# Reshaping a helical minibinder against an archaeal MoaD/ThiS protein

The target is an archaeal member of the MoaD/ThiS family of small, ubiquitin-like sulfur carriers. The site spans the face of its β-sheet, the adjoining loops and a short helix.

Target sequence: MGERMKVFVKLIAQVAEGIERLEFWVFLEENSTLGDLLKKLELERKIKIEWDKRNIVILINGRSAEFLGGVKAKLKDMDKIVIMPVAAGG

Starting 70-residue binder: PAWFRAIVRQLGDEELARALVDWMREVAASPDPEIRRRNREFARRVANVLLGGSERLHRSLIAYVEAGAQ

A model of the two together, with the target as the first chain:
Amino acid sequence: MGERMKVFVKLIAQVAEGIERLEFWVFLEENSTLGDLLKKLELERKIKIEWDKRNIVILINGRSAEFLGGVKAKLKDMDKIVIMPVAAGG
Amino acid sequence: PAWFRAIVRQLGDEELARALVDWMREVAASPDPEIRRRNREFARRVANVLLGGSERLHRSLIAYVEAGAQ
Repeated sequence: MGERMKVFVKLIAQVAEGIERLEFWVFLEENSTLGDLLKKLELERKIKIEWDKRNIVILINGRSAEFLGGVKAKLKDMDKIVIMPVAAGG
Repeated sequence: PAWFRAIVRQLGDEELARALVDWMREVAASPDPEIRRRNREFARRVANVLLGGSERLHRSLIAYVEAGAQ
């Protein structure tokens, strides 16, 4: 309840039967970082994101989080976060 | 273009898709070769997830992104 911002998280996962999408809002304290968001996903939804640049893509408003500071990238209210585990299909 | 429509469909947000594609094209124009290399790898990973198994769509996206280096 002391949280003053929210971000929209979209998980796009390649599964055996195609692509699944899961979308939800995450409430955060002001000045939260991407790293803070990832911790909250694990705590609240049991979604553990072990970010390795080769097998997960994370976007902040369409831009690569890797170019924006990685886990230290600052988030803003109403940011759109896309997380795409990249399958090693071949 | 078909590759753009596919990205919009998978992201569910045309504004987000446009921001993503415009960003990749802007980064492709970087004078730093390491940044251009990282961007090419990023674009390939995005294509793998968002464009599925269509190599034609992959090549079209990559061609569009690389045209930004001119």

On the target, V57, L59, V82 and M84 offer a hydrophobic surface, with K10, R21, R63, E66, F67 and K80 around it. The binder meets this site with its first three helices. All structures and outcomes here are computed, and none has been checked by experiment.

## Round 1: V27L/V49L

Under V27L/V49L, predicted affinity for the target goes up. In helix 2, L27 packs against target F67, which valine only grazes. In helix 3, L49 keeps target M84, trades V86 for V57 and P85, and makes a backbone hydrogen bond to Q14. Longer reach plausibly helps at either position, and both substitutions carry forward.

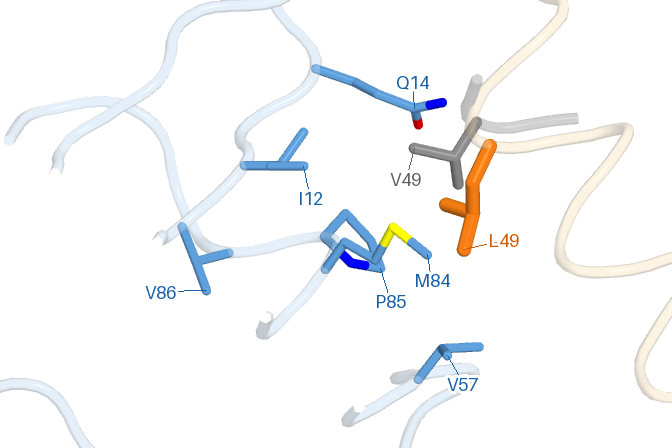
V49L, with the old side chain gray, the new one orange and target residues, including V57, M84 and P85, blue. Throughout, dashed lines are the polar contacts of just the one model drawn; the description keeps to bonds found in a majority of the models.

## Round 2: A19E/R38Y/R45W

In terms of predicted binding, A19E/R38Y/R45W is a long step backward from the best design so far. In helix 3, W45 finds new packing but gives up arginine's salt bridge to target E66 and hydrogen bond to the I56 backbone. Y38 gains hydrogen bonds to target S64 and E66, while binder position 19 stays peripheral. Removing two positive charges near an acid may be the cost.

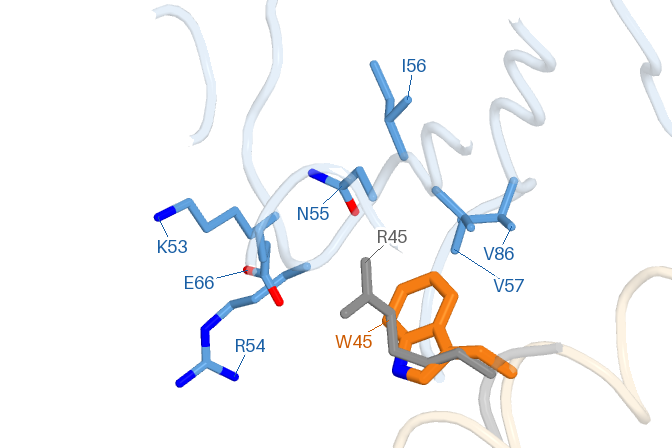
R45W beside target R54, N55, V57 and E66.

## Round 3: L20V/L27V

If I had to sum up the prediction for L20V/L27V, it would be "much worse." In helix 2, V20 still touches target G62 but loses L59, while V27 stays on target F67. Valine is shorter than leucine and less comfortable in a helix, and either property could matter.

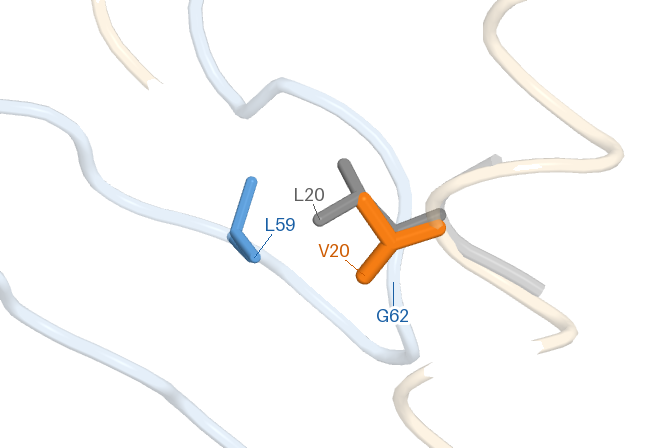
L20V beside target L59 and G62.

## Round 4: Q10K/L49V

Modelled engagement of the target wanes with Q10K/L49V. The new lysine in helix 1 adds contacts with target I12 and Q14, but V49 lets go of target V57, P85 and Q14. I suspect that this loss outweighs whatever the lysine brings.

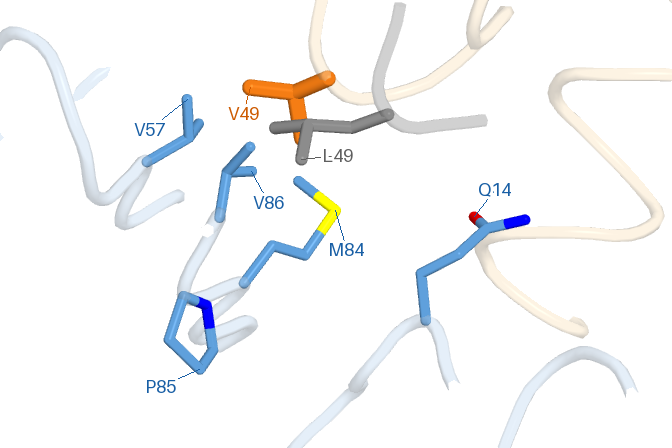
L49V among target V57, M84, P85 and V86.

## Round 5: D13H/R38E

With D13H/R38E, the binder is predicted to be far poorer than the best design so far. The variant cannot be placed reliably, so I can only reason from the old contacts. Loop residue D13 can form a salt bridge with target K80 that histidine cannot, and E38 would bring a negative charge near target E66.

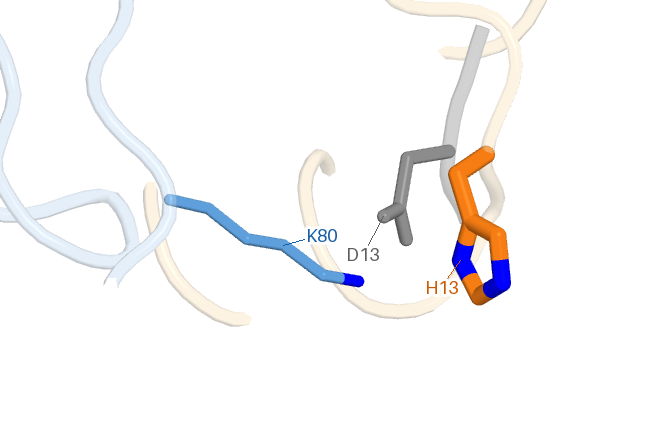
D13H near target K80, with the variant laid onto the earlier design's pose.

## Round 6: L16Q/R45L

The L16Q/R45L variant's predicted grip is much looser than before. In helix 2, Q16 leaves target K10 and N61 for K80. L45 still covers target V57 but cannot pair with E66. As with tryptophan, a hydrophobic side chain seems to do only part of arginine's job, though Q16 may share the blame.

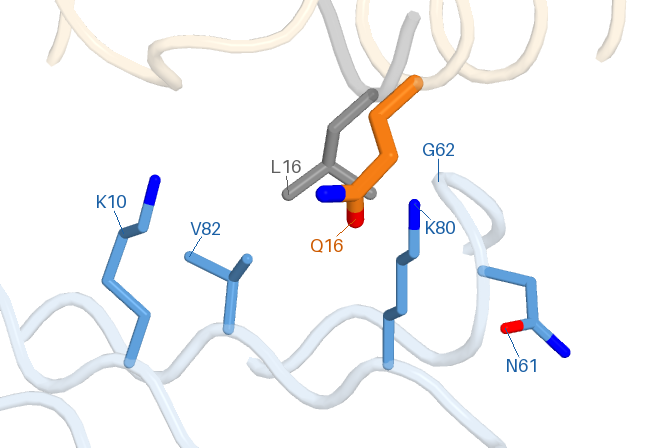
L16Q among target K10, N61 and K80.

## Round 7: W23E/L27V/F42Q

Under W23E/L27V/F42Q, computed affinity falls sharply. In helix 2, E23 gains a salt bridge to target R63 but loses F67, which the binder's shortened V27 still touches. In helix 3, Q42 hydrogen-bonds to target S64 and loses L59. The new polar bonds apparently cannot repay so much lost hydrophobic surface.

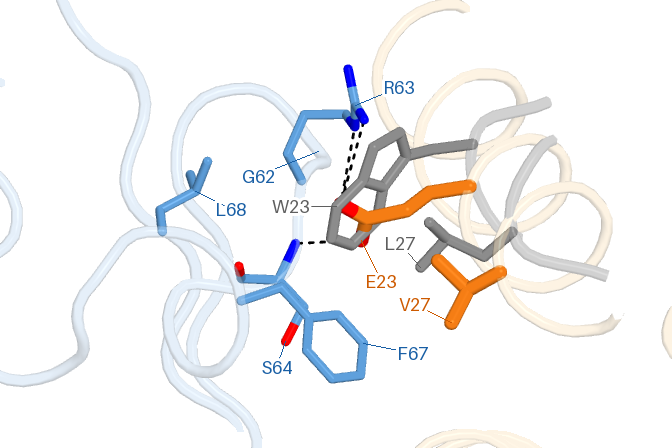
W23E and L27V facing target R63, S64 and F67.

## Round 8: W23S/L50F

For predicted binding, W23S/L50F is an improvement over the best design so far. S23 keeps only target R63, which now also forms a salt bridge with binder E26. In helix 3, F50 lies against target M84, as leucine does. Removing the tryptophan may let the charges pair, or the ring may suit methionine better. I cannot separate the two substitutions, and both are kept.

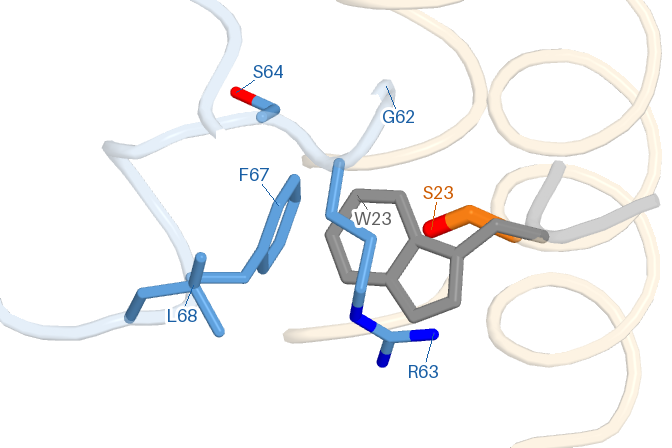
W23S beside target R63, S64 and F67.

## Round 9: L20K/E26M/L27E

My short verdict on L20K/E26M/L27E is "far worse," as modelled. No trustworthy pose emerges. The substitutions put charges where leucines cover target L59 and F67, and remove the partner of target R63, so any of the three could be responsible.

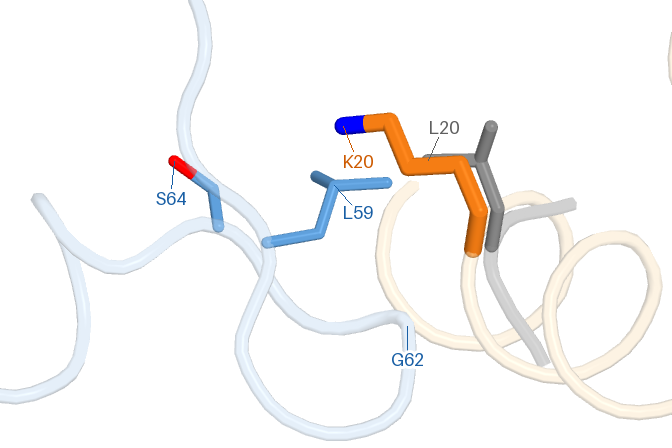
L20K near target L59, G62 and S64.

## Round 10: L16S/R45S/F50W

Predicted engagement by the L16S/R45S/F50W variant drops steeply. S16 hardly reaches target N61 and K80, and S45 abandons target N55 and V57 for V86 and A87. W50 adds target I12, but helix 1 loses contacts with target I19, R21 and V82. The serines may be too small, and the tryptophan may crowd that helix.

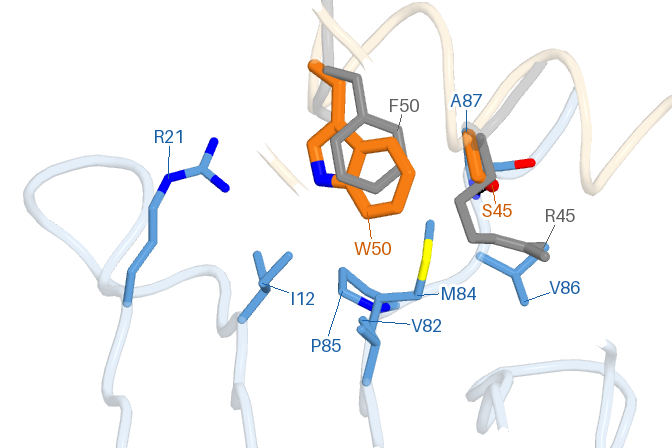
R45S and F50W near target I12, M84, V86 and A87, with the old binder laid onto the new pose.

## Round 11: Q10K/S23Q/H58Q

Q10K/S23Q/H58Q gives what is expected to be a better binder than the best design so far. Binder K10 keeps glutamine's contacts and adds a hydrogen bond to target Q14. Q23 stays against target R63 and hydrogen-bonds to the S64 backbone. Position 58, in helix 4, has no lasting target contact in either form. The new hydrogen bonds are a plausible explanation, though no substitution is isolated. All three carry forward.

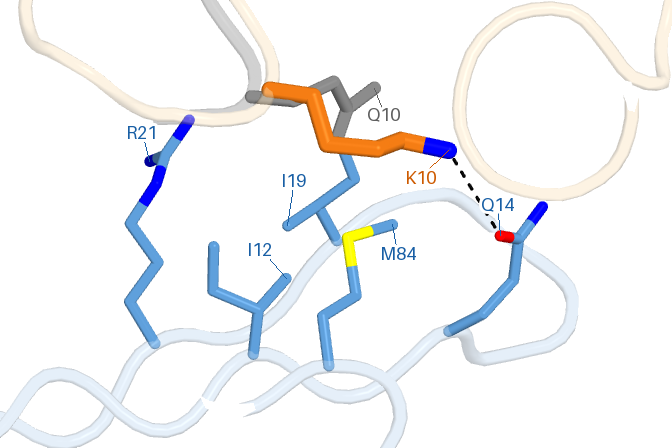
Q10K among target Q14, I19 and R21.

## Round 12: L11F/F42V

The L11F/F42V variant's modelled hold on the target is far looser. In helix 1, F11 retains leucine's contacts and adds target I12. V42, however, scarcely reaches target V57, S64 and F67, all of which phenylalanine covers. A gap there seems the likelier problem, although F11's bulk could also shift the fit.

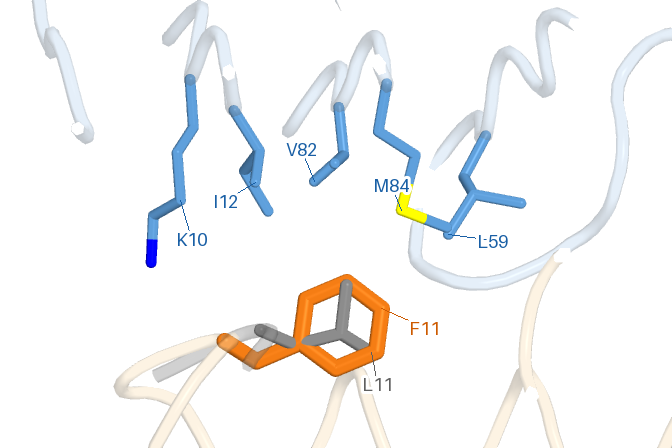
L11F among target I12, L59 and V82.

## Round 13: G12W/N39Y

Under G12W/N39Y, predicted affinity goes down. W12 lies against target R21, but the backbones of binder R9 and K10 lose their hydrogen bonds to that arginine. In helix 3, position 39 only brushes target F67 either way. Glycine may allow a turn after helix 1 that tryptophan distorts.

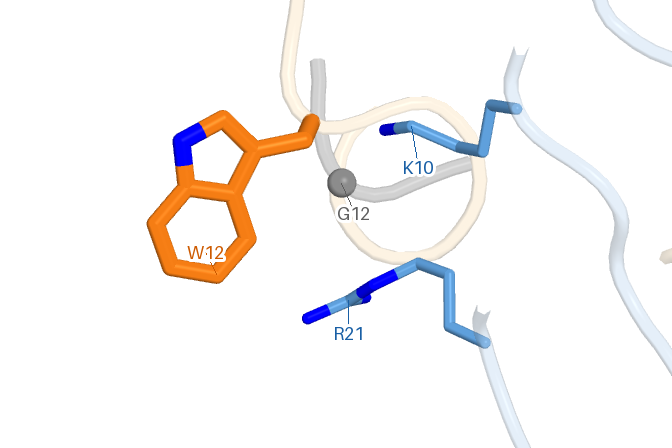
G12W beside target K10 and R21.

## Round 14: F42L/N48Y

In terms of computed binding, F42L/N48Y is neither a gain nor a loss, and it is not kept. L42 loses target V57 but holds S64 and F67, while binder position 48 remains at the fringe, near target N55. Leucine seems large enough to stand in for the ring. Binder R45 also loses its salt bridge to target E66, suggesting that this bond alone is not decisive.

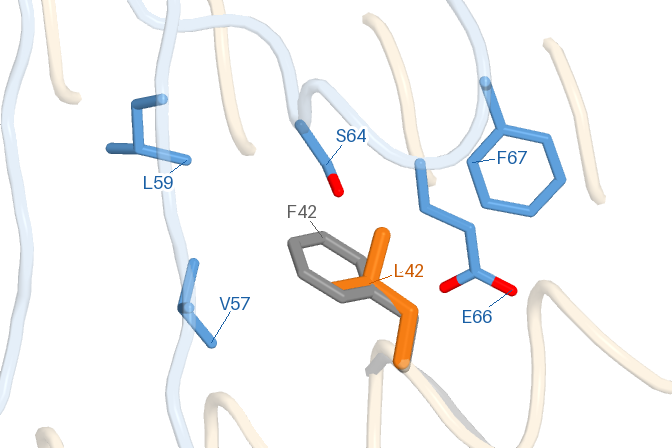
F42L among target V57, S64 and F67.

## Round 15: L20V/L27F/F50V

Put briefly, the prediction for L20V/L27F/F50V is "much worse." All three positions keep their target partners, so their own contacts do not explain it. Elsewhere, binder Q23 stops packing against target S64 and binder E26 loses target R63, which may reflect a reseated helix 2.

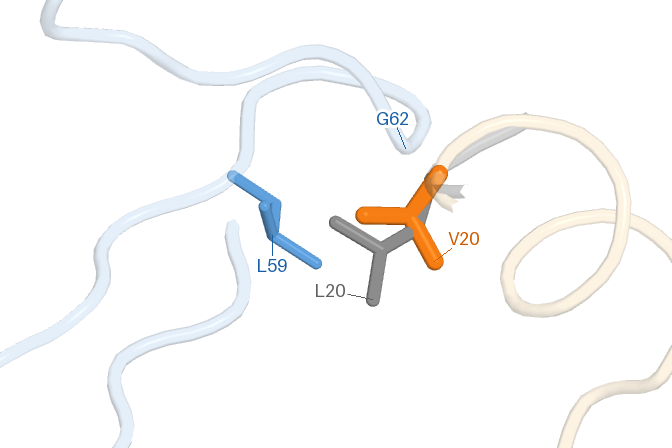
L20V next to target L59 and G62.

## Round 16: L11R/A19T/N39Y

With L11R/A19T/N39Y, expected engagement weakens greatly, and the variant has no dependable pose. Arginine would put a charge where binder L11 meets target L59 and V82, making it my main suspect. Threonine might also crowd target G62, where binder A19 rests, and Y39 cannot be cleared either.

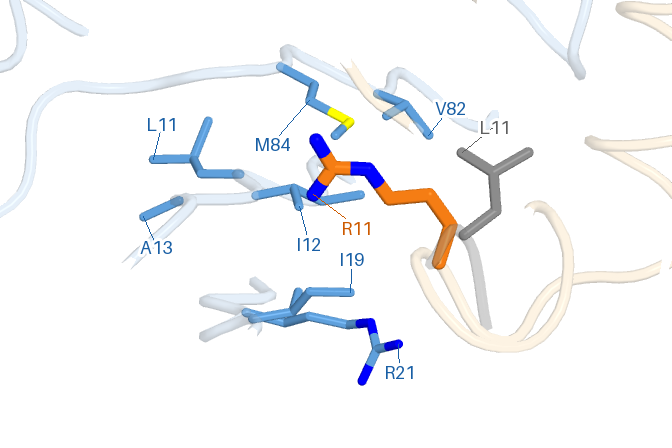
Binder L11R near target I12, V82 and M84, with the variant laid onto the earlier design's pose.

## The resulting design: Q10K/W23Q/V27L/V49L/L50F/H58Q

The best design overall comes from round 11. It is predicted to bind far better than the starting binder, and its interface is modelled with confidence.

Final sequence: PAWFRAIVRKLGDEELARALVDQMRELAASPDPEIRRRNREFARRVANLFLGGSERLQRSLIAYVEAGAQ

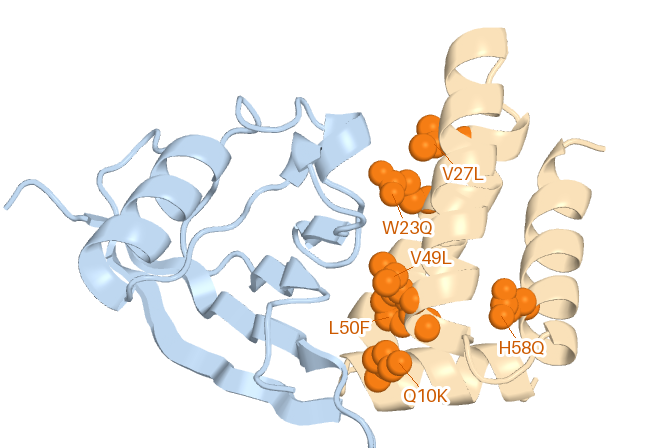
The final complex, with the target pale blue, the binder pale orange and side chains that differ from the start as orange spheres.

## What this target wants

The predictions favor a hydrophobic center of substantial side chains. Binder L11 and L20 sit on target L59, L27 and F42 on target F67, L49 on target V57 and P85, F50 on target M84, and L16 beside target N61 and K80. Leucine also appears acceptable at binder position 42.

Around that center, they favor matched polar partners: binder D13 with target K80, E26 with target R63, and R38 and R45 near target E66. Binder K10 and Q23 supply hydrogen bonds, and G12 may help the end of helix 1 present its backbone to target R21.

They disfavor designs that put charges in the center, shrink its residues to valine, or replace the binder's D13, R38 or R45. Because the substitutions come in groups, these preferences are inferences, but extra contacts repeatedly fail to rescue a design that gives up established ones.